# Fitting an antibody to a pyocin knob domain-containing protein

The site posed a mixed chemical problem: strands bearing aromatic and aliphatic side chains lay beside loops rich in charged and polar groups. A binder had to cover greasy surface while compensating polar atoms for any water it displaced. The target was a pyocin knob domain-containing protein from Collinsella stercoris, possibly a single domain of it, and the binder was an antibody Fv. All structures and binding effects here were computed, not measured.

Target sequence: MKANEQKISLNDLTKTGLYTAFSPDNAPSEVKGSWVTVINIVLAGNVNFRSQILWSNNAAYGAYLRNCSSGSWSEWMRL

Starting antibody: VH: EVQLVESGGGLVQPGGSLRLSCAASGFTISNNFMHWVRQAPGKGLEWVAYIDPKDGFTSYADSVKGRFTISADTSKNTAYLQMNSLRAEDTAVYYCARLPDFMEILDTGETIPSPDYWGQGTLVTVSS VL: DIQMTQSPSSLSASVGDRVTITCRASQSISSYLAWYQQKPGKAPKLLIYSASRLESGVPSRFSGSRSGTDFTLTISSLQPEDFATYYCQQGGSLPFTFGQGTKVEIK

In silico complex, binder last:
């Protein structure tokens, strides 16, 4: 089993895909200490424009959305 | 080679304090989650606490909240467990373990990391 | 807290036997389950992670499977060095919890 060379940050996801991680950096604060699943979407092949949908493995919480526009991430919005 | 070495265990009276150390080599603790797990003599394993050394986030088992403090010094690549107000039921071998920091694209089947490297443990005995 | 109910508590088997150990989670933990081997006086050693994935350096006679909240560790042909206590551990939510262990004795 491999370890990452750097602490995982959701800001560093540059491929469209479905990801899972434990307590990743730049996730909503209330999901710290839990497993999350993240849909990361790179728009038009440009990493400066991305959308992320996130939820924790605790089914009691809803999903969260944020967007990257011109390299800057919005706040997480609970859906 | 990944290694974790615990130290600081010993005999202590109830109400006393000890500080355990977990020195890591072969990996950087700031890129991992560090855990303490204990095992009372002849008993099973009990999770105690974890720390994310990068941002300092911590979590504790209810049995130790308010008495134990986990910390990390990334410059020394070492995690610590400060144990205060020790009780007889805290008598155990204390292991440190790493949980890899991990994120993976799901394509088929899910890969979920687990604590993969453990130290050999340090014995804490709380006795009059 | 998620309880892990492990069975049997102990077993005796002969070299070459197929051995099966089970854990049941008190609620869904997806595939966030590990199996550990612990020999007397030693730290636990990771055998299986993600319910069914074999850790590097672990013999292929070890395997894991999941059916809902039921998890199974199988040793296809028991060897003398497999004398140990085995623990399941859920890693799906804190606090991480362990089964009570299964002691495997070789006749």
């Amino acid at each position: 089993m491999k370890a990452n060379e750097q602490k995982i940050s959701l800001n560093d996801l540059t491929k469209t895909g479905l990801y899972t991680a434990f307590s990743p950096d730049n996730a909503p604060s209330e999901v710290k200490g839990s497993w999350v699943t993240v849909i990361n979407i790179v728009l038009a092949g440009n990493v400066n424009f991305r959308s992320q949908i996130l939820w924790s493995n605790n089914a009691a919480y809803g999903a969260y959305l944020r967007n990257c526009s011109s390299g800057s991430w919005s706040e997480w919005m609970r859906l | 080679e990944v290694q974790l070495v615990e130290s600081g265990g010993g005999l202590v009276q109830p109400g006393g304090s000890l500080r355990l150390s977990c020195a890591a080599s072969g990996f950087t603790i700031s890129n991992n989650f560090m855990h303490w797990v204990r095992q009372a003599p002849g008993k099973g394993l009990e999770w105690v606490a974890y720390i994310d050394p990068k941002d300092g986030f911590t979590s504790y088992a209810d049995s130790v909240k308010g008495r134990f403090t986990i910390s990390a010094d990334t410059s020394k690549n070492t995690a610590y467990l400060q144990m205060n107000s020790l009780r007889a039921e805290d008598t155990a071998v204390y292991y440190c373990a790493r949980l890899p920091d991990f994120m993976e694209i799901l394509d088929t089947g899910e890969t979920i990391p687990s604590p993969d490297y453990w130290g050999q443990g340090t014995l804490v005995t709380v006795s009059s | 807290d998620i309880q892990m109910t492990q069975s049997p508590s102990s077993l005796s088997a002969s070299v070459g036997d197929r051995v099966t150990i089970t854990c049941r989670a008190s609620q869904s933990i997806s595939s966030y389950l590990a199996w550990y081997q612990q020999k007397p006086g030693k730290a636990p050693k990771l055998l299986i992670y993600s319910a069914s994935r074999l850790e590097s350096g672990v013999p292929s006679r070890f395997s894991g499977s999941r059916s809902g909240t039921d998890f199974t560790l199988t040793i296809s042909s028991l060897q003398p060095e497999d004398f140990a206590t085995y623990y399941c551990q859920q890693g799906g939510s804190l606090p991480f919890t362990f089964g009570q262990g299964t002691k495997v004795e070789i006749k």

The prefixes H: and L: mark the antibody's heavy and light chains, and unprefixed residues belong to the target. Numbering is sequential along each chain. Each variant was compared with the parent sequence, meaning the best design at that point.

## H:Ile105 to Val

There was reason to expect that swapping H:Ile105 to Val weakened binding. In the third heavy-chain binding loop, CDR-H3, isoleucine had rested against Tyr19. Valine is only one carbon smaller, yet the variant could not be placed reliably, suggesting that the extra reach mattered.

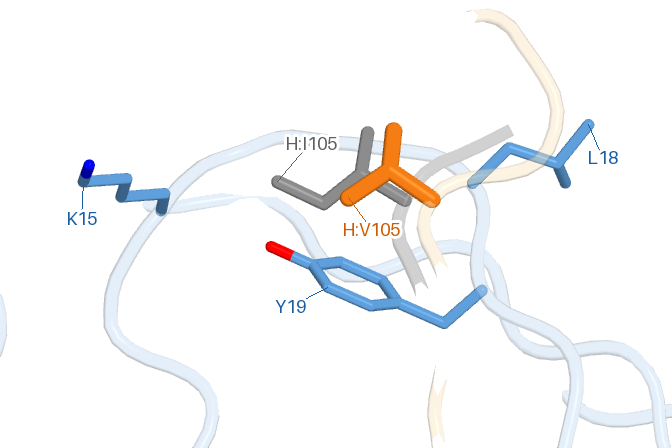
H:Ile105 to Val near Leu18 and Tyr19, with the old side chain gray, the new one orange and target residues blue. Only one of the repeated predictions is pictured each time, with dashes for its possible hydrogen bonds; the text follows the consensus of the predictions, so the two can differ.

## H:Asp52 to Trp

Our model estimated that changing H:Asp52 to Trp diminished binding. This CDR-H2 aspartate had formed salt bridges with Lys7 and Lys32, despite lying near the like-charged Asp25. No dependable complex emerged with tryptophan, whose bulky, neutral ring probably suited the lysines poorly.

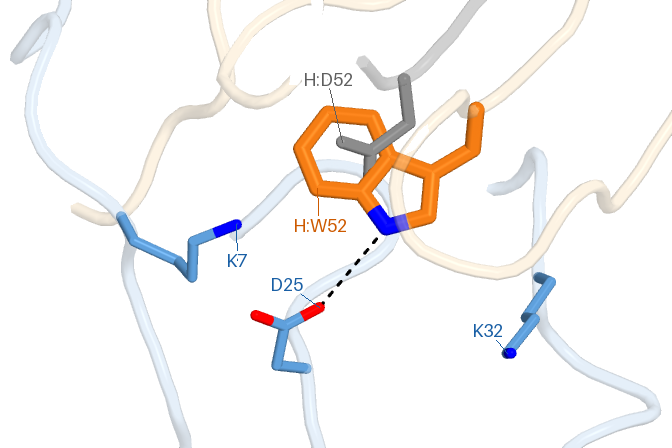
H:Asp52 to Trp, with Lys7, Asp25 and Lys32.

## H:Phe33 to Ala

With H:Phe33 to Ala introduced, the predicted verdict for binding was a large improvement. The CDR-H1 ring had lain against Phe22 and Ser23, whereas alanine only grazed Lys7. The antibody shifted: H:Phe102 reached Trp35, H:Asp107 hydrogen-bonded to the Leu18 backbone, and H:Asn31 traded its Glu5 contacts and earlier Lys7 bond for a backbone-to-backbone bond with Lys7. The ring had perhaps obstructed a better seating. This variant became the parent sequence.

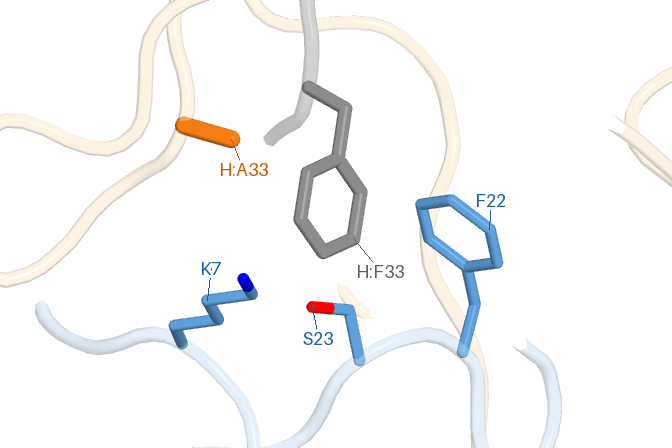
H:Phe33 to Ala, with Lys7, Phe22 and Ser23.

## H:Asn32 to His

Swapping H:Asn32 to His was expected to make binding neither stronger nor weaker. This CDR-H1 position exchanged a hydrogen bond to the Lys7 backbone for one to the Glu5 backbone, plus contact with Gln6. The trade appeared even, and asparagine stayed.

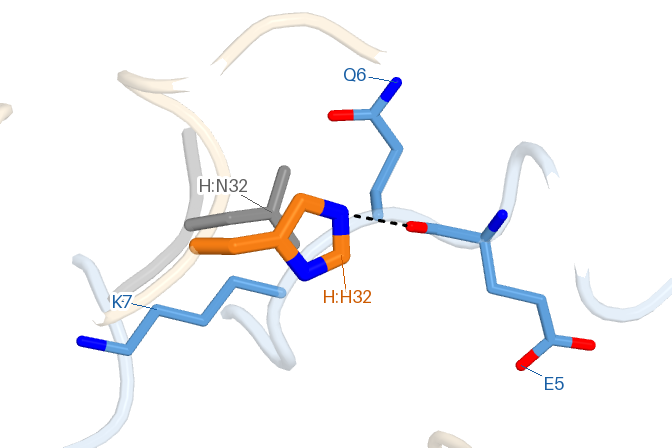
H:Asn32 to His, with Glu5, Gln6 and Lys7.

## L:Leu94 to Arg

Our model estimated that changing L:Leu94 to Arg sharply diminished binding. Leucine in CDR-L3 had covered Phe22 and Gly33, and arginine left the binding arrangement uncertain. Burying a charge against this nonpolar patch was plausibly too costly.

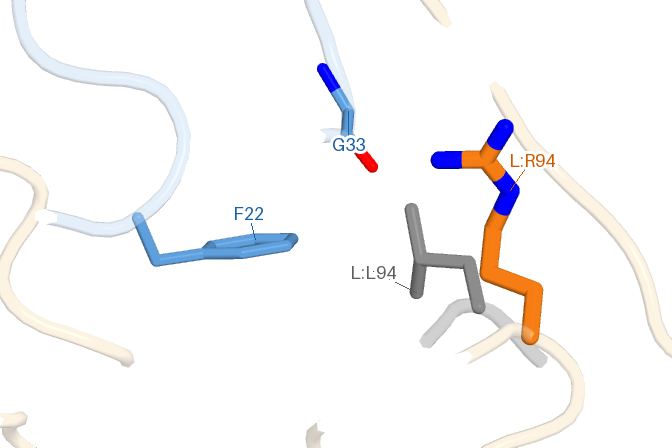
L:Leu94 to Arg, with Phe22 and Gly33.

## H:Met103 to Leu

For H:Met103 to Leu, the computed verdict was improved binding. Leucine kept this CDR-H3 position against Ile8, Leu13 and Tyr19 but gave up Ala21, while neighboring H:Glu104 gained a hydrogen bond to Thr20. Being less flexible than methionine, leucine may have settled into the hydrophobic cluster more readily. The swap was carried forward.

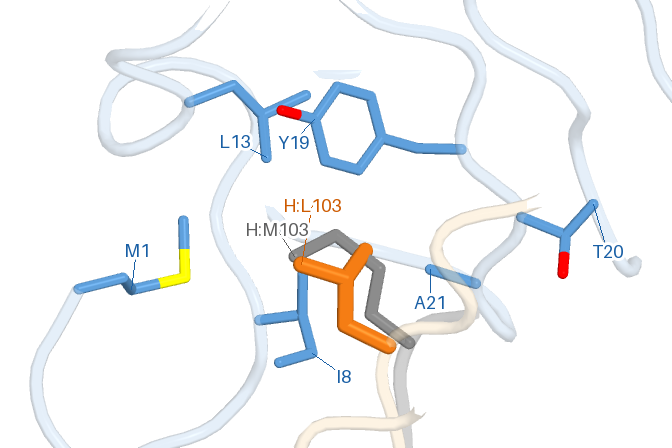
H:Met103 to Leu, with Ile8, Leu13, Tyr19, Thr20 and Ala21.

## H:Asp107 to Arg

There was reason to expect that swapping H:Asp107 to Arg made binding much weaker. The CDR-H3 aspartate had hydrogen-bonded to the Leu18 backbone, and the variant found no convincing placement. Arginine's side chain cannot accept a bond from a backbone amide, which may explain the loss.

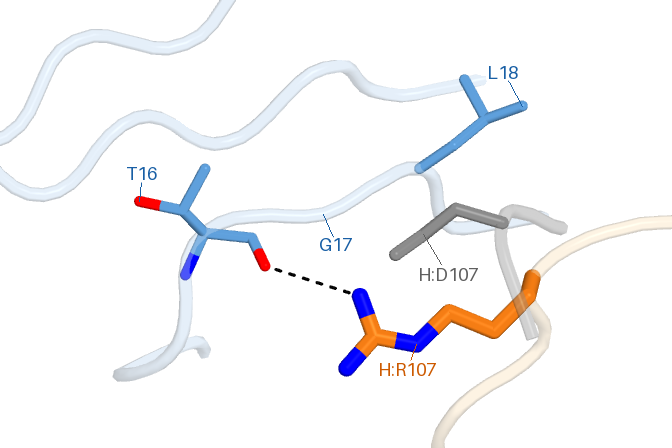
H:Asp107 to Arg, with Thr16, Gly17 and Leu18.

## H:Arg98 to Thr

By our model's estimate, H:Arg98 to Thr diminished binding. Arginine had reached from the base of CDR-H3 to hydrogen-bond with the Glu5 backbone. Threonine, presumably too short, made no lasting target contact, and the salt bridge between H:Asp52 and Lys7 also disappeared.

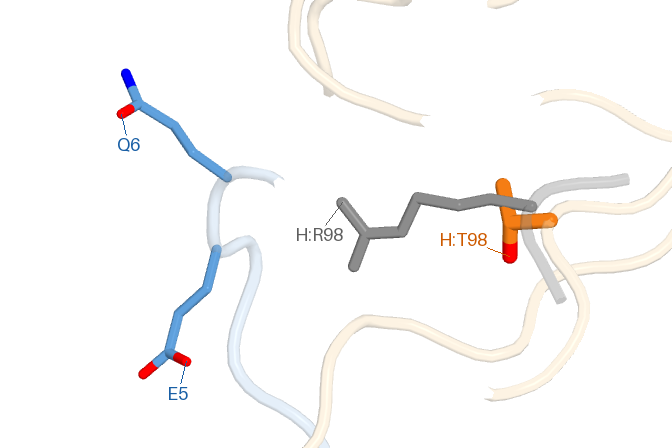
H:Arg98 to Thr, with Glu5 and Gln6.

## L:Tyr32 to Arg

When L:Tyr32 to Arg was introduced, the predicted verdict for binding was improvement. Both side chains lay against Trp35 from CDR-L1, but with arginine present, H:Glu104 also packed against Thr20 and Trp35. The positive charge may have attracted the aromatic ring or helped position the glutamate. Arginine joined the parent sequence.

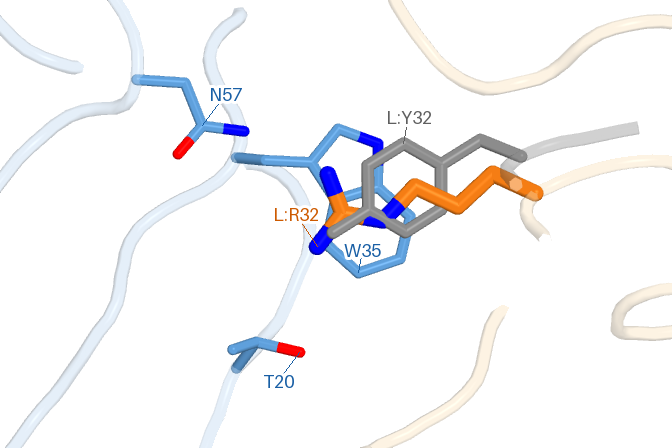
L:Tyr32 to Arg, with Thr20, Trp35 and Asn57.

## L:Arg32 to Ala

There was reason to expect much weaker binding from swapping L:Arg32 to Ala. Without arginine against Trp35, no trustworthy complex was obtained. Taken with the tyrosine result, this suggested that the position needed a side chain long enough to cover the tryptophan.

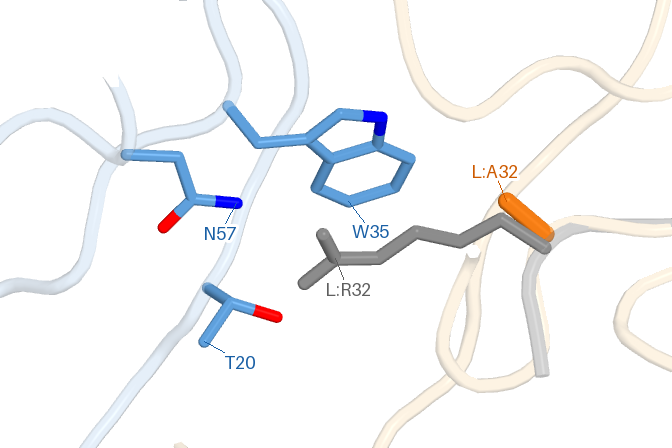
L:Arg32 to Ala, with Thr20, Trp35 and Asn57.

## H:Leu103 to Val

Our model estimated that changing H:Leu103 to Val reduced binding. Valine touched Ile8 and Ala21 but missed Leu13 and Tyr19, which both methionine and leucine had reached. H:Glu104 also lost its packing against Thr20 and Trp35, and H:Ile112 left Met1. Hydrophobic character apparently needed sufficient length here.

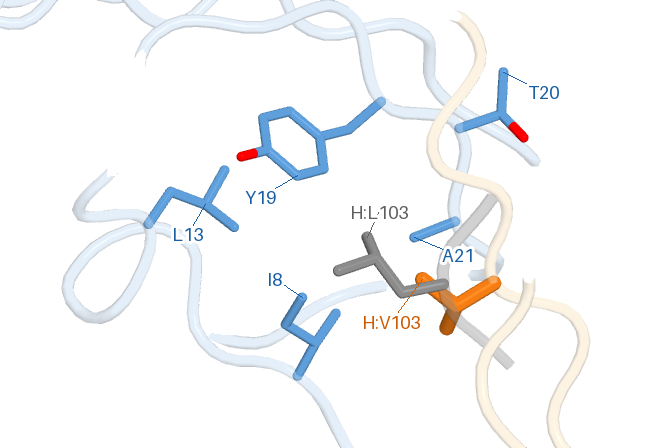
H:Leu103 to Val, with Ile8, Leu13, Tyr19 and Ala21.

## H:Pro115 to Arg

With H:Pro115 to Arg in place, the computed verdict for binding was impairment. The CDR-H3 proline had sat against Ala3, while arginine merely brushed Asn4. H:Leu106 gained contact with Tyr19, but H:Glu104 lost its Thr20 side-chain bond and Trp35 contact, and H:Asp52 lost its bridge to Lys7. Proline's rigidity may have supported the loop's shape.

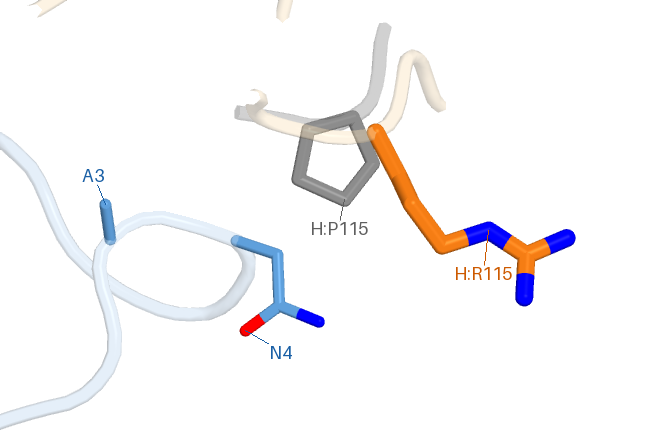
H:Pro115 to Arg, with Ala3 and Asn4.

## H:Asp55 to Phe

Swapping H:Asp55 to Phe was expected to weaken binding. In CDR-H2, a salt bridge to Lys32 gave way to a ring lying against Asp25 and Lys32. H:Asp52 lost its own bridge to Lys32, and H:Lys54 stopped packing against Asp25. Nonpolar contact seemed a poor substitute for paired charges.

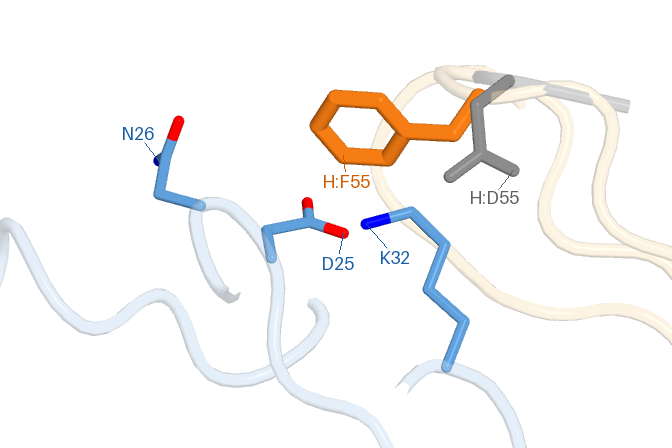
H:Asp55 to Phe, with Asp25, Asn26 and Lys32.

## H:Asn31 to Asp

Our model estimated that H:Asn31 to Asp left binding essentially unchanged. This CDR-H1 residue kept its backbone bond with Lys7, which may explain the tolerance. Its Gln6 contact and the bridge from H:Asp52 to Lys7 were lost, while H:Leu103 reached Met1. The swap was not kept.

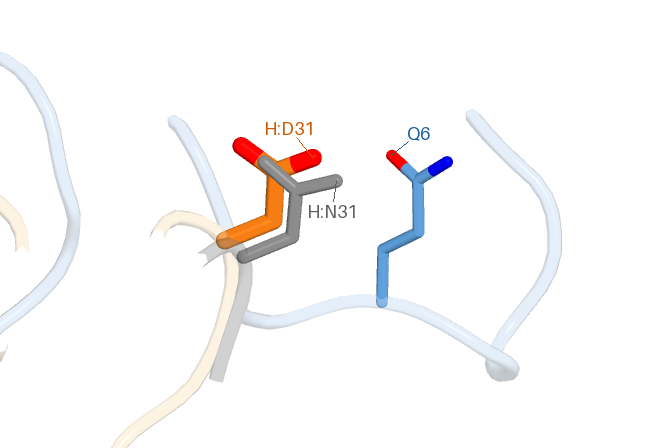
H:Asn31 to Asp, with Gln6.

## H:Leu106 to Phe

For H:Leu106 to Phe, the predicted verdict was impaired binding. Phenylalanine preserved this CDR-H3 position's backbone bond and packing with Leu18 but lost Thr20, and H:Asp107 no longer bonded to Leu18. The broad ring probably fitted the strand less well.

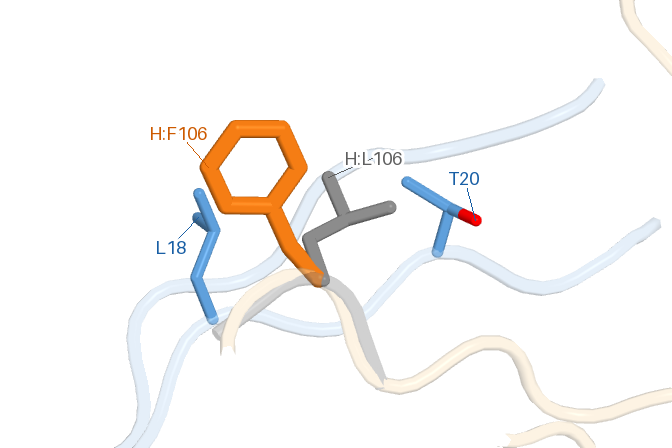
H:Leu106 to Phe, with Leu18 and Thr20.

## H:Ser114 to Thr

There was reason to expect that swapping H:Ser114 to Thr strengthened binding. Serine in CDR-H3 had touched Asn4, and threonine reached Gln6 as well. Its added methyl group plausibly filled a small gap without sacrificing the hydroxyl. The swap entered the parent sequence.

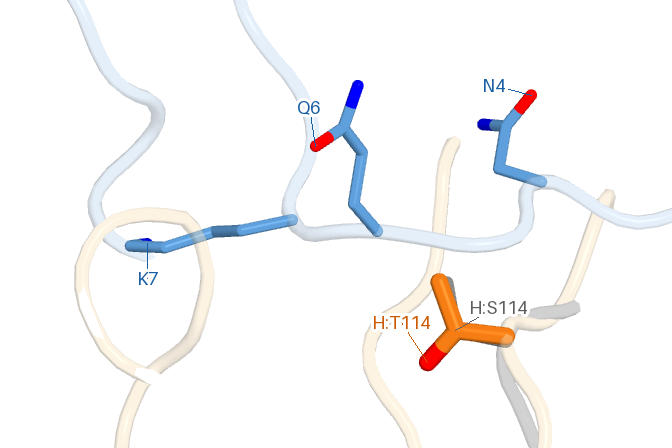
H:Ser114 to Thr, with Asn4, Gln6 and Lys7.

## H:Glu104 to Leu

Our model estimated that changing H:Glu104 to Leu greatly diminished binding. Leucine retained the CDR-H3 backbone pairing and packing with Thr20, but lost the side-chain hydrogen bond to it and the contact with Trp35. Glutamate's polar tip therefore seemed important even beside an aromatic surface.

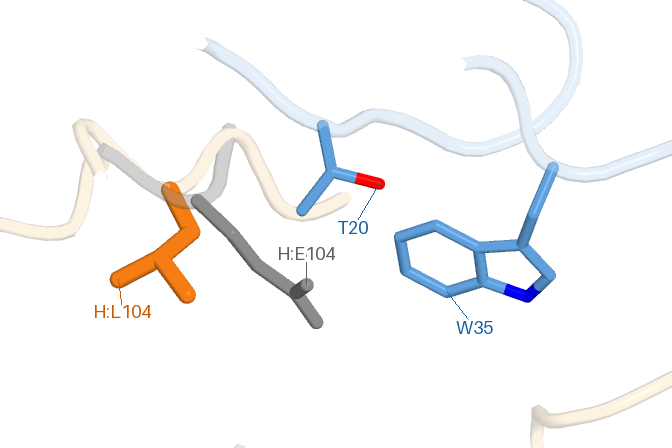
H:Glu104 to Leu, with Thr20 and Trp35.

## The resulting design and the target's preferences

The best design combined H:Phe33 to Ala, H:Met103 to Leu, H:Ser114 to Thr and L:Tyr32 to Arg. It was predicted to bind far better than the starting antibody, with a confidently modelled interface.

Final sequence: VH: EVQLVESGGGLVQPGGSLRLSCAASGFTISNNAMHWVRQAPGKGLEWVAYIDPKDGFTSYADSVKGRFTISADTSKNTAYLQMNSLRAEDTAVYYCARLPDFLEILDTGETIPTPDYWGQGTLVTVSS VL: DIQMTQSPSSLSASVGDRVTITCRASQSISSRLAWYQQKPGKAPKLLIYSASRLESGVPSRFSGSRSGTDFTLTISSLQPEDFATYYCQQGGSLPFTFGQGTKVEIK

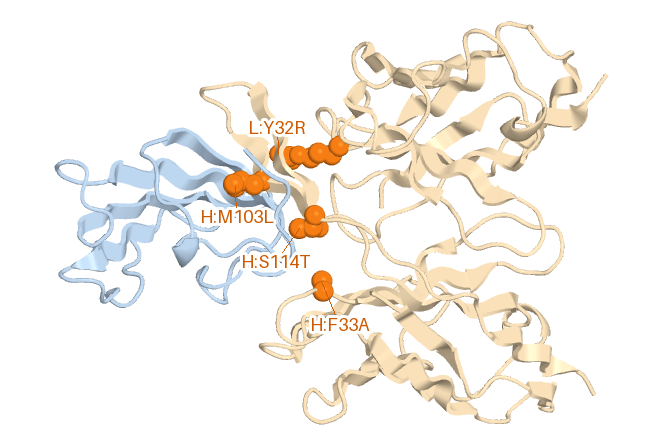
The whole final complex, with the target pale blue, the antibody pale orange and side chains that differ from the start as orange spheres.

The predictions favored a CDR-H3 that paired its backbone with Leu18 and Thr20 and carried closely sized aliphatic side chains: H:Leu103 against Ile8, Leu13 and Tyr19, H:Ile105 on Tyr19, and H:Leu106 across Leu18 and Thr20. Among these, they favored the hydrogen-bond acceptors H:Glu104 and H:Asp107. Along the target's N-terminal loop, the preferred residues were long H:Arg98, compact H:Thr114 and rigid H:Pro115.

Elsewhere, they favored L:Arg32 on Trp35, nonpolar L:Leu94 on Phe22, the acids H:Asp52 and H:Asp55 facing Lys32, and small H:Ala33, which apparently let the antibody reseat. They argued against trimming the aliphatic contacts to valine, placing arginine on the Phe22 patch, enlarging H:Leu106 to a ring, and replacing well-partnered acids with greasy or positive side chains.